The target is the molybdopterin synthase sulfur carrier subunit from Coprothermobacter.

Target sequence: MLVNVLYFGHLREATSKEKETLEVSSEATLGTLIELLEQKYGPEYRRAMDAIRGLRILIDGRDSSILGGTDASLKEGCTVVFLPPIAGG

Starting nanobody, numbered sequentially along the chain: QVQLQESGGGLVQTGGSLRLSCKASGRTSRPAVMAWSRQAPGKQREFVASINFFGGITYYSGSVKGRFTVSRDNAKETVYLQMNDLKPEDSAVYYCAATNGFGPATEPSDFDYWGRGTQVTVSS

Backbone model:
Amino acid sequence: MLVNVLYFGHLREATSKEKETLEVSSEATLGTLIELLEQKYGPEYRRAMDAIRGLRILIDGRDSSILGGTDASLKEGCTVVFLPPIAGG
Amino acid sequence: QVQLQESGGGLVQTGGSLRLSCKASGRTSRPAVMAWSRQAPGKQREFVASINFFGGITYYSGSVKGRFTVSRDNAKETVYLQMNDLKPEDSAVYYCAATNGFGPATEPSDFDYWGRGTQVTVSS
């Protein structure tokens, strides 16, 4: 199935992309997508993810934490957003 | 569903070292955060250490910081706790914990999955 991924912050640098569409298995979870991205982009992606304290990952605009986190199922055509924290006032 | 299996507990002398392991399995074998907590007799379960998905972000309780090191091997689906300079106060049942949600997790209430625990006893 196809999924859309949006990158922000240092993840744009690590991937050289603002967005992409990826083919994943029909049984893919958020965890399997993250592993696939680590395999695709290597240490630069891992280092960028490790620099982001308080990273949120959204699936179709919803916080993945309430959808099962790394166990959250992905659906055909969904959008996954890697969202670094926004500094508050 | 995440299943957690601890190992490596035992009896050790004050000042000694011990390494705990916890293997994750089940529907997902790579939780977003893995952690250790402990419970001594007559006390509440307390947070010890946690580590994020890739292992680059760690948190420690003040009582163990500088003595304990949490690490994670995602290829083996395992989290470790290296315990150095052990004290009698460290004697407890040590529990592996996990959550599939991203973000800081530094209290027992932050974790959804728990192992059965492994006993660590530090003798004087």
């Amino acid at each position: 199935m196809l999924v859309n991924v949006l990158y922000f912050g240092h993840l744009r640098e690590a991937t050289s992309k603002e967005k992409e569409t990826l083919e994943v298995s029909s049984e893919a979870t958020l965890g399997t997508l993250i592993e696939l991205l680590e395999q695709k982009y290597g240490p630069e992606y891992r280092r960028a993810m490790d620099a982001i304290r308080g990273l949120r990952i959204l699936i179709d605009g919803r916080d993945s934490s309430i959808l099962g986190g790394t166990d959250a199922s992905l659906k055909e055509g969904c959008t996954v957003v890697f969202l670094p924290p926004i500094a508050g006032g | 569903q995440v299943q957690l299996q601890e190992s490596g507990g035992g009896l050790v002398q004050t000042g000694g070292s011990l390494r705990l392991s916890c293997k994750a399995s089940g529907r997902t074998s790579r939780p977003a955060v893995m952690a250790w907590s402990r419970q001594a007799p007559g006390k509440q379960r307390e947070f010890v250490a946690s580590i994020n998905f890739f292992g680059g972000i760690t948190y420690y309780s003040g009582s163990v910081k500088g003595r304990f090191t949490v690490s994670r091997d995602n290829a083996k689906e395992t989290v470790y706790l290296q315990m150095n300079d052990l004290k009698p106060e460290d004697s407890a049942v040590y529990y592996c914990a996990a959550t599939n949600g991203f973000g800081p997790a530094t209290e027992p209430s932050d974790f959804d999955y728990w192992g059965r625990g492994t006993q660590v006893t530090v003798s004087s």

Every structure and every change in binding described here comes from prediction, not measurement.

Problem: How does the starting sequence respond to R27W in CDR1 together with F54L in CDR2?

Solution: The candidate is a poorer predicted binder, so the start remains the parent sequence. Binder Phe54 lies against target Ile34, Glu38, Arg46, Met49 and Asp50, whereas the smaller leucine no longer reaches Ile34 or Asp50. The new Trp27 only grazes target Thr70 and Asp71. Reduced packing at 54 may outweigh contacts gained nearby, but the substitutions are not separated.

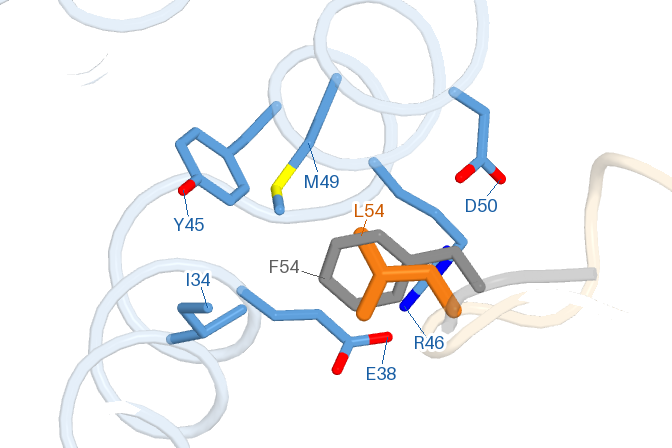
F54L near target Ile34, Met49 and Asp50, with the old side chain gray, the new one orange and target residues blue. In every panel, a dashed line is a polar contact in that particular model; the text goes by what most predictions agree on, which may be fewer bonds.

Problem: What does F53A do in CDR2?

Solution: It causes a large predicted loss, and no binding mode can be assigned with confidence. The parent's Phe53 rests on target Ile34 and Thr70. Alanine's methyl group presumably leaves that surface uncovered.

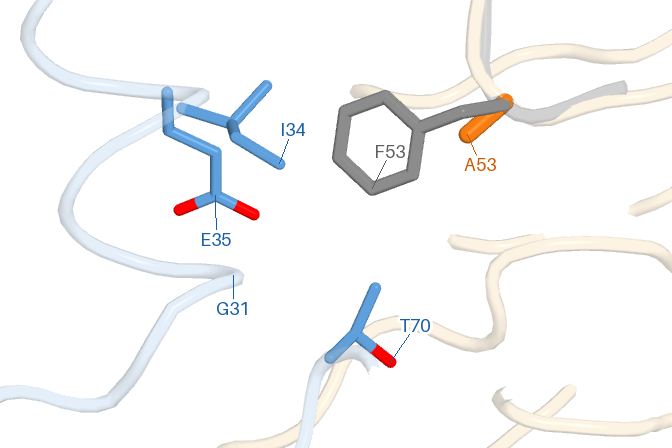
F53A laid onto the parent's pose, near target Ile34 and Thr70.

Problem: What happens when F53G is paired with N100S in CDR3?

Solution: The candidate ranks far worse and cannot be placed reliably. Glycine removes the same ring, while serine shortens binder Asn100, which touches target Gly69 and hydrogen-bonds to Thr70. Given the alanine result, F53G could be enough to explain this, leaving serine's effect unknown.

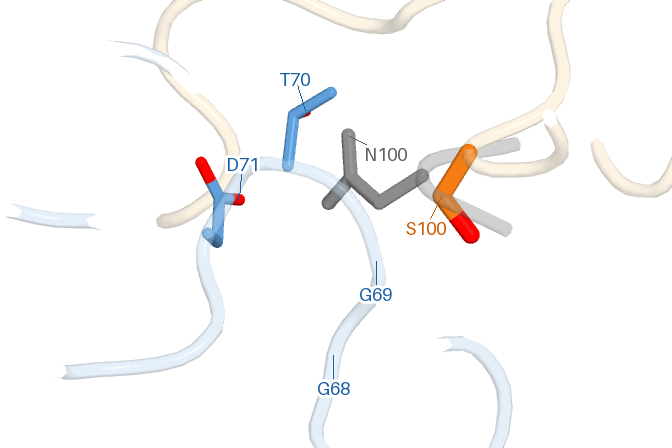
N100S beside target Gly69 and Thr70.

Problem: How do F102Y and P104Y, both in CDR3, compare with the parent sequence?

Solution: Their predicted effect is negative. Binder Phe102 contacts target Ile34, Ile57 and Thr70; tyrosine keeps both isoleucines and adds Met49 and Leu55, but loses Thr70. Binder Pro104 brushes target Gly54, and its replacement finds no lasting partner. Binder Arg30 also loses its salt bridge to target Glu38. Burying a hydroxyl among nonpolar residues may be costly, as may losing proline's rigidity.

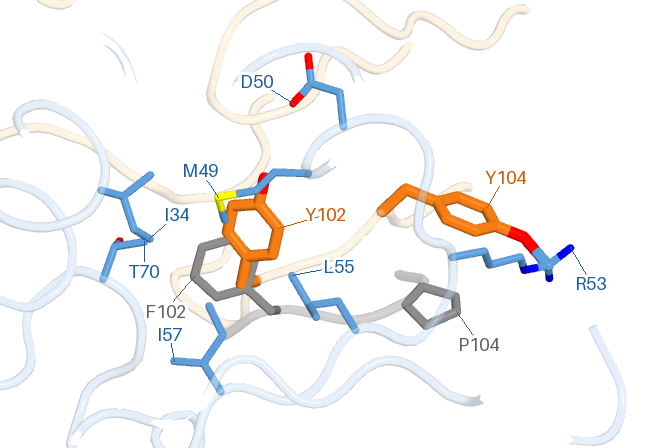
F102Y and P104Y with target Ile34, Met49, Leu55, Ile57 and Thr70.

Problem: What follows from F54I alone?

Solution: This is a much poorer predicted binder, with an uncertain placement. Isoleucine is hydrophobic, but it branches close to the backbone and lacks a flat ring. It probably cannot span the target's helical surface from Ile34 to Asp50 as Phe54 does.

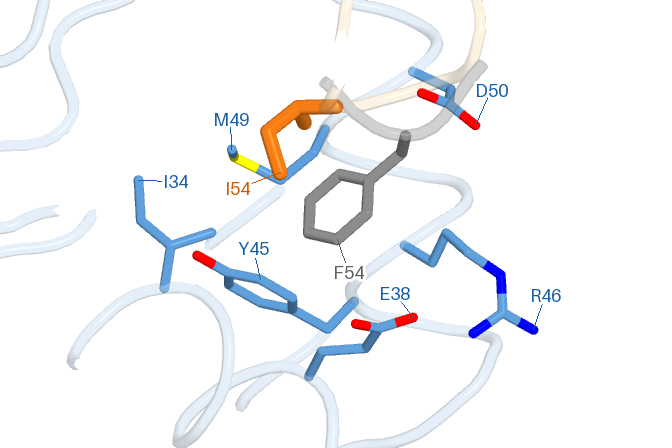
F54I laid onto the parent's pose, among target Ile34, Glu38, Arg46, Met49 and Asp50.

Problem: How does CDR2 fare with F54G and Y59W?

Solution: The pair is predicted to be strongly deleterious, and no trustworthy complex emerges. Glycine gives up all the side-chain packing at binder position 54, and tryptophan lacks the hydroxyl with which Tyr59 can hydrogen-bond to target Arg53. Either could contribute.

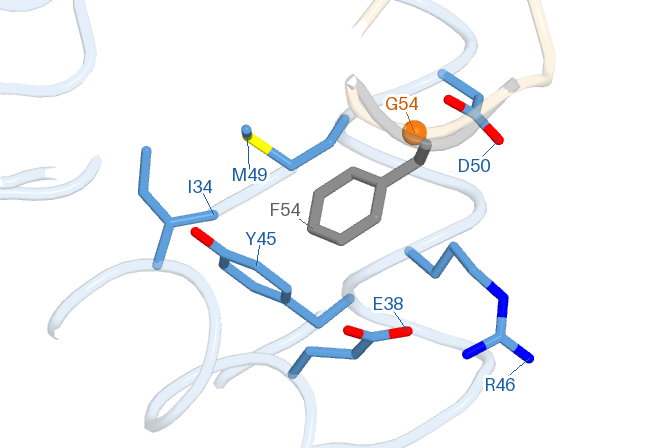
F54G laid onto the parent's pose, near target Ile34, Arg46 and Met49.

Problem: What is the effect of the charge reversal R27D?

Solution: The candidate ranks worse. Neither arginine nor aspartate holds a steady contact here, so direct contacts do not explain the result, although the salt bridge from binder Arg30 to target Glu38 disappears. Repulsion from the nearby target Asp71 is one possibility.

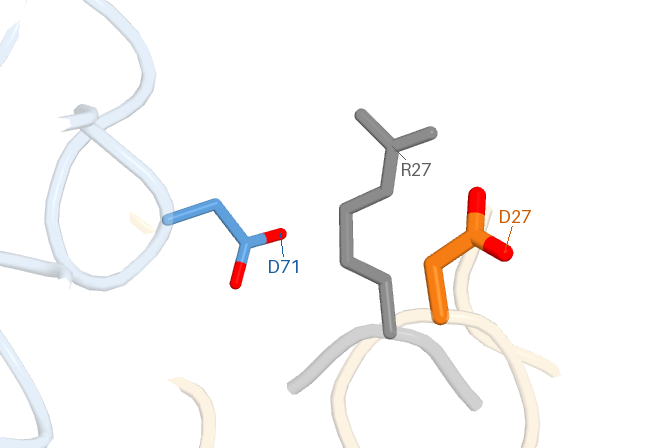
R27D and target Asp71.

Problem: What do N100S and F102L do together?

Solution: They bring a large predicted loss, with the binder's position left unresolved. Serine may be too short to maintain Asn100's interactions around target Gly69 and Thr70, and leucine offers target Ile34 and Ile57 less surface than Phe102 does. Their shares cannot be separated.

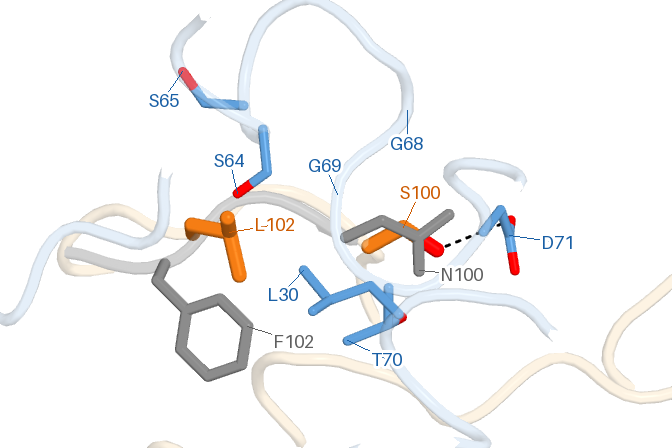
F102L and N100S near target Ser65, Gly69 and Thr70.

Problem: And if F102L is combined with F54Y?

Solution: This candidate also ranks far worse and has no dependable pose. Tyrosine keeps the ring at binder position 54 but adds a hydroxyl that may not fit near target Ile34 and Met49. F102L is shared with the previous candidate, which casts suspicion on it without isolating it.

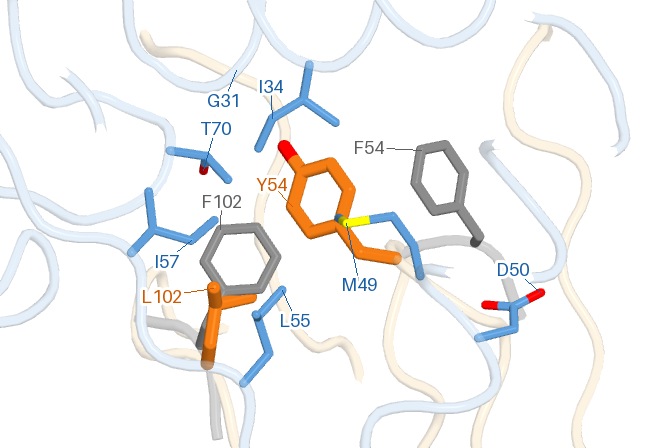
F54Y and F102L laid onto the parent's pose, with target Ile34, Met49 and Ile57.

Problem: How does Y59Q affect the design?

Solution: It is predicted to be deleterious. Binder Tyr59 hydrogen-bonds to target Arg53, whereas glutamine makes no persistent contact. Binder Ile57 also leaves Arg53, and binder Arg30 stops packing against target Glu35. Glutamine can form hydrogen bonds, but it seems to lack the reach and rigidity needed here.

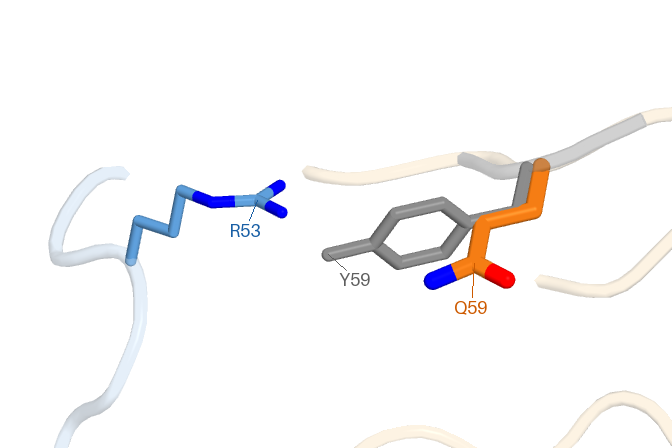
Y59Q and target Arg53.

Problem: What does R30P do in CDR1?

Solution: The candidate is a better predicted binder and becomes the parent sequence. Proline gives up Arg30's salt bridges to target Glu35 and Glu38 but keeps the backbone hydrogen bond to Thr70. Its neighbors engage: binder Arg27 hydrogen-bonds to target Thr70, and binder Thr28 touches target Thr29 and bonds through its backbone to Asp71. Some contacts of binder Asn52, Ile57 and Asn100 are lost, so the balance is not obvious. Proline may hold CDR1 in a shape that suits the target loop, while exposed salt bridges often contribute little.

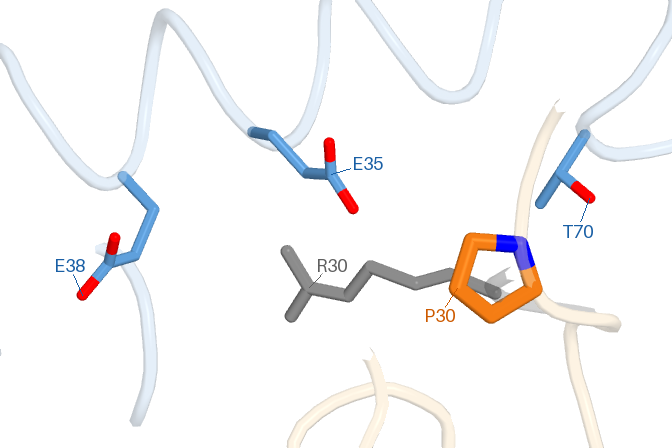
R30P with target Glu35, Glu38 and Thr70.

Problem: How does the new parent sequence respond to P30R with I57S?

Solution: The predicted effect is strongly negative, and the complex becomes uncertain. Binder Ile57 lies against target Asp50 and Ala51, packing that a small, polar serine would struggle to supply. P30R merely restores the starting residue, which supported a defined pose, so I57S is the likely source of the uncertainty.

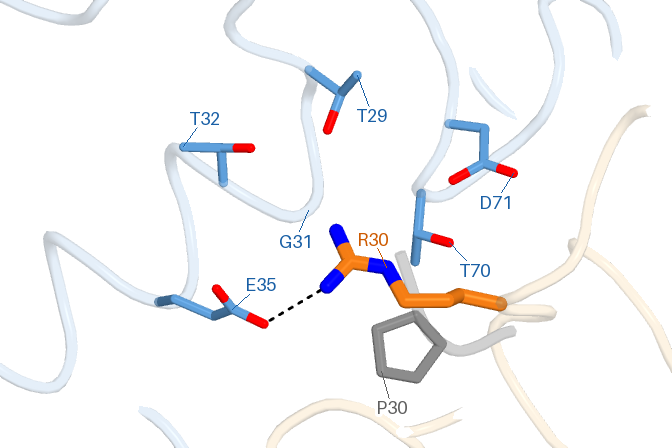
P30R near target Glu35, Thr70 and Asp71.

Problem: What comes of F53R and I57D in CDR2?

Solution: The candidate ranks far worse, with no convincing placement. In this parent, Phe53 covers target Ile34, Glu35, Met49 and Thr70. Arginine brings a charge to that largely nonpolar patch, while aspartate at binder position 57 would face the like-charged target Asp50. Both could be costly.

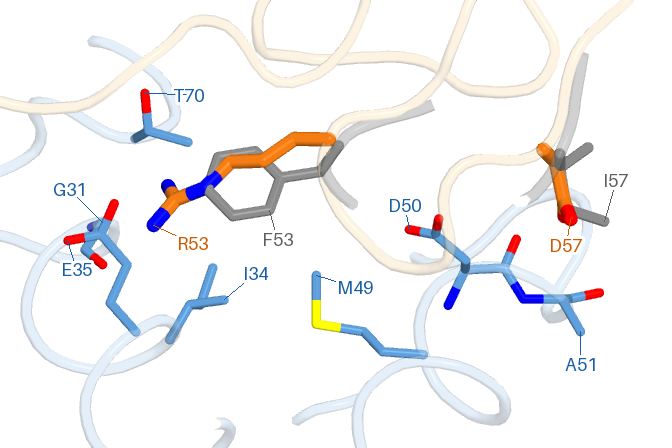
F53R and I57D laid onto the parent's pose, near target Ile34, Met49, Asp50 and Ala51.

Problem: How does F53R fare by itself?

Solution: It gives a large predicted loss and again leaves the pose undefined, so the previous result does not require I57D. Any attraction to target Glu35 apparently cannot replace an aromatic ring against Ile34 and Met49.

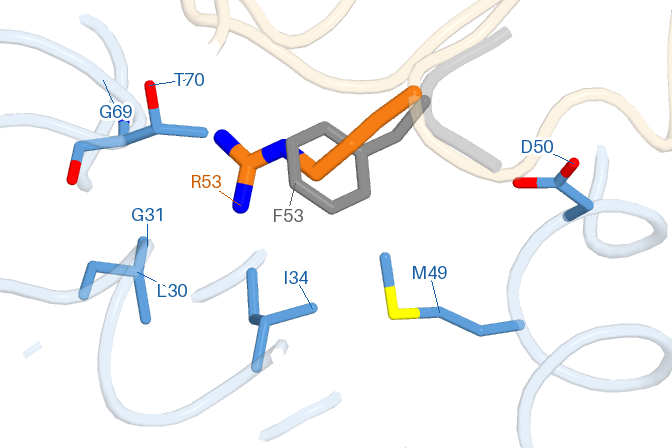
F53R laid onto the parent's pose, beside target Ile34, Met49 and Thr70.

Problem: What is the result of P31H in CDR1 with G56H in CDR2?

Solution: The candidate is a much poorer predicted binder whose placement is unreliable. Binder Pro31 only skims target Thr70 but may shape its loop, and binder Gly56 makes a backbone hydrogen bond to target Asp50. Histidine could disturb either arrangement; the contacts do not say which.

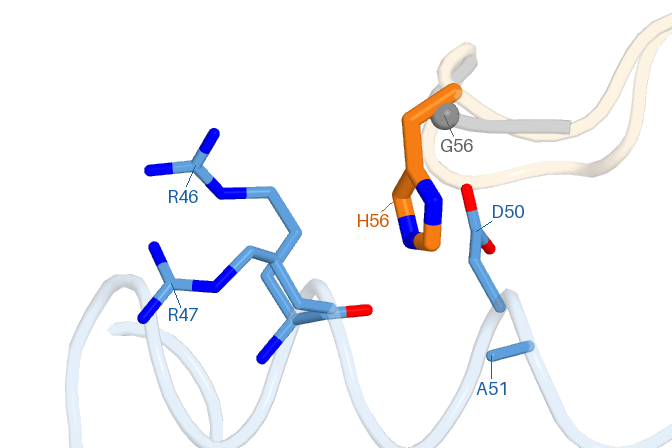
G56H laid onto the parent's pose, near target Arg46, Arg47 and Asp50.

Problem: What if P30R accompanies F53R?

Solution: The pair ranks far worse, and no credible pose is found. It removes the favorable Pro30 along with the ring that covers target Ile34 and Met49. Arginine at binder position 53 thus fares badly with either residue at 30.

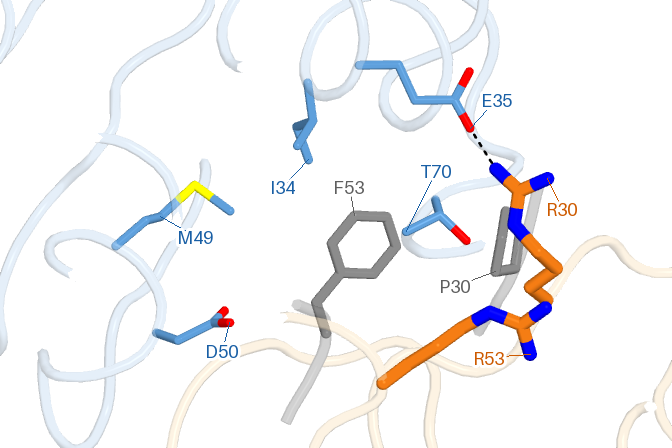
F53R and P30R with target Ile34, Glu35, Met49 and Thr70.

Problem: What does N52S do in CDR2?

Solution: It is predicted to be strongly deleterious, leaving the binding mode in doubt. Binder Asn52 hydrogen-bonds to the backbone of target Asp50. The shorter serine may miss that partner and give less support to the turn carrying binder Phe53 and Phe54.

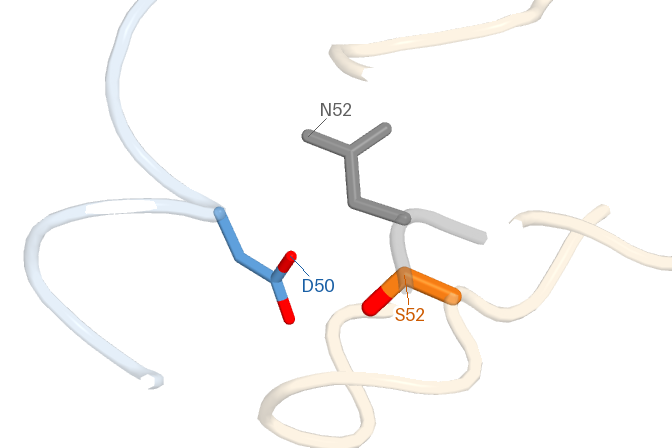
N52S and target Asp50.

Problem: How do F53Y and G56L perform together?

Solution: They yield a predicted gain, and this candidate becomes the parent sequence. Binder Tyr53 keeps the packing against target Ile34, Glu35, Met49 and Thr70, adding a hydrogen bond to Glu35 and a backbone one to Asp50. Binder Leu56 retains glycine's backbone bond to Asp50 and now lies against target Arg46, Arg47 and Asp50. Binder Thr28 loses touch with target Thr29. A hydroxyl with a ready partner and a side chain covering more helix both look helpful, but neither is tested alone.

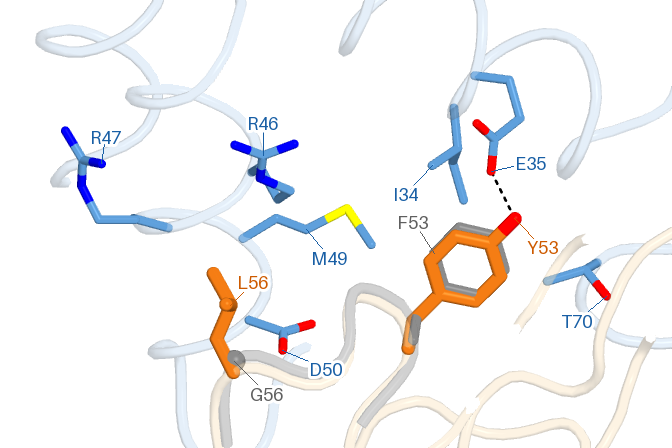
F53Y and G56L with target Ile34, Glu35, Arg46, Arg47 and Asp50.

Problem: What is the effect of R27E with Y53P?

Solution: The result is a large predicted loss, without a well-defined complex. The parent's Arg27 forms a salt bridge with target Asp71 and hydrogen-bonds to Thr70 and the backbone of Gly68; glutamate would probably repel Asp71. Proline removes Tyr53's ring and hydroxyl, along with its backbone hydrogen-bond donor. Either substitution might suffice.

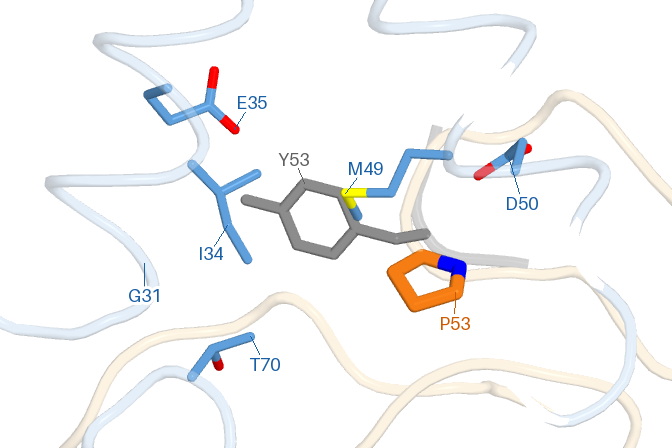
Y53P laid onto the parent's pose, near target Ile34, Glu35, Met49 and Asp50.

The best design carries R30P, F53Y and G56L. It is a far better predicted binder than the start, and its interface is modelled with confidence.

Final sequence: QVQLQESGGGLVQTGGSLRLSCKASGRTSPPAVMAWSRQAPGKQREFVASINYFGLITYYSGSVKGRFTVSRDNAKETVYLQMNDLKPEDSAVYYCAATNGFGPATEPSDFDYWGRGTQVTVSS

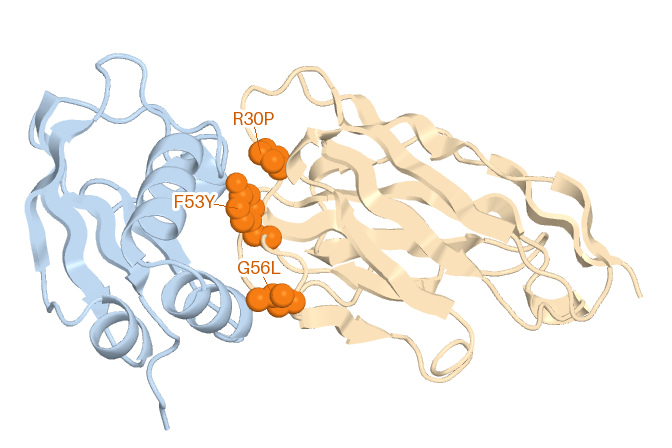
The final complex, with the target pale blue, the binder pale orange and the side chains that differ from the start as orange spheres.

The predictions favor aromatic side chains over the target patch around Ile34 and Met49: tyrosine at binder position 53, where it can also bond to target Glu35, and phenylalanine at 54 and 102. The evidence is firmest for 53 and 54, since 102 changes only alongside other positions.

Around target Asp50, they favor a CDR2 that offers backbone hydrogen bonds, supported by Asn52 and flanked by nonpolar Leu56 and Ile57, with binder Tyr59 reaching target Arg53. Along the target loop from Gly68 to Asp71, they favor a positive residue at binder position 27, proline at 30 and the retained Asn100. Salt bridges from position 30 appear dispensable.

The predictions argue against small or charged residues at binder position 53, aliphatic replacements at 54, serine at 52 or 57, glutamine at 59 and an acidic side chain facing target Asp71.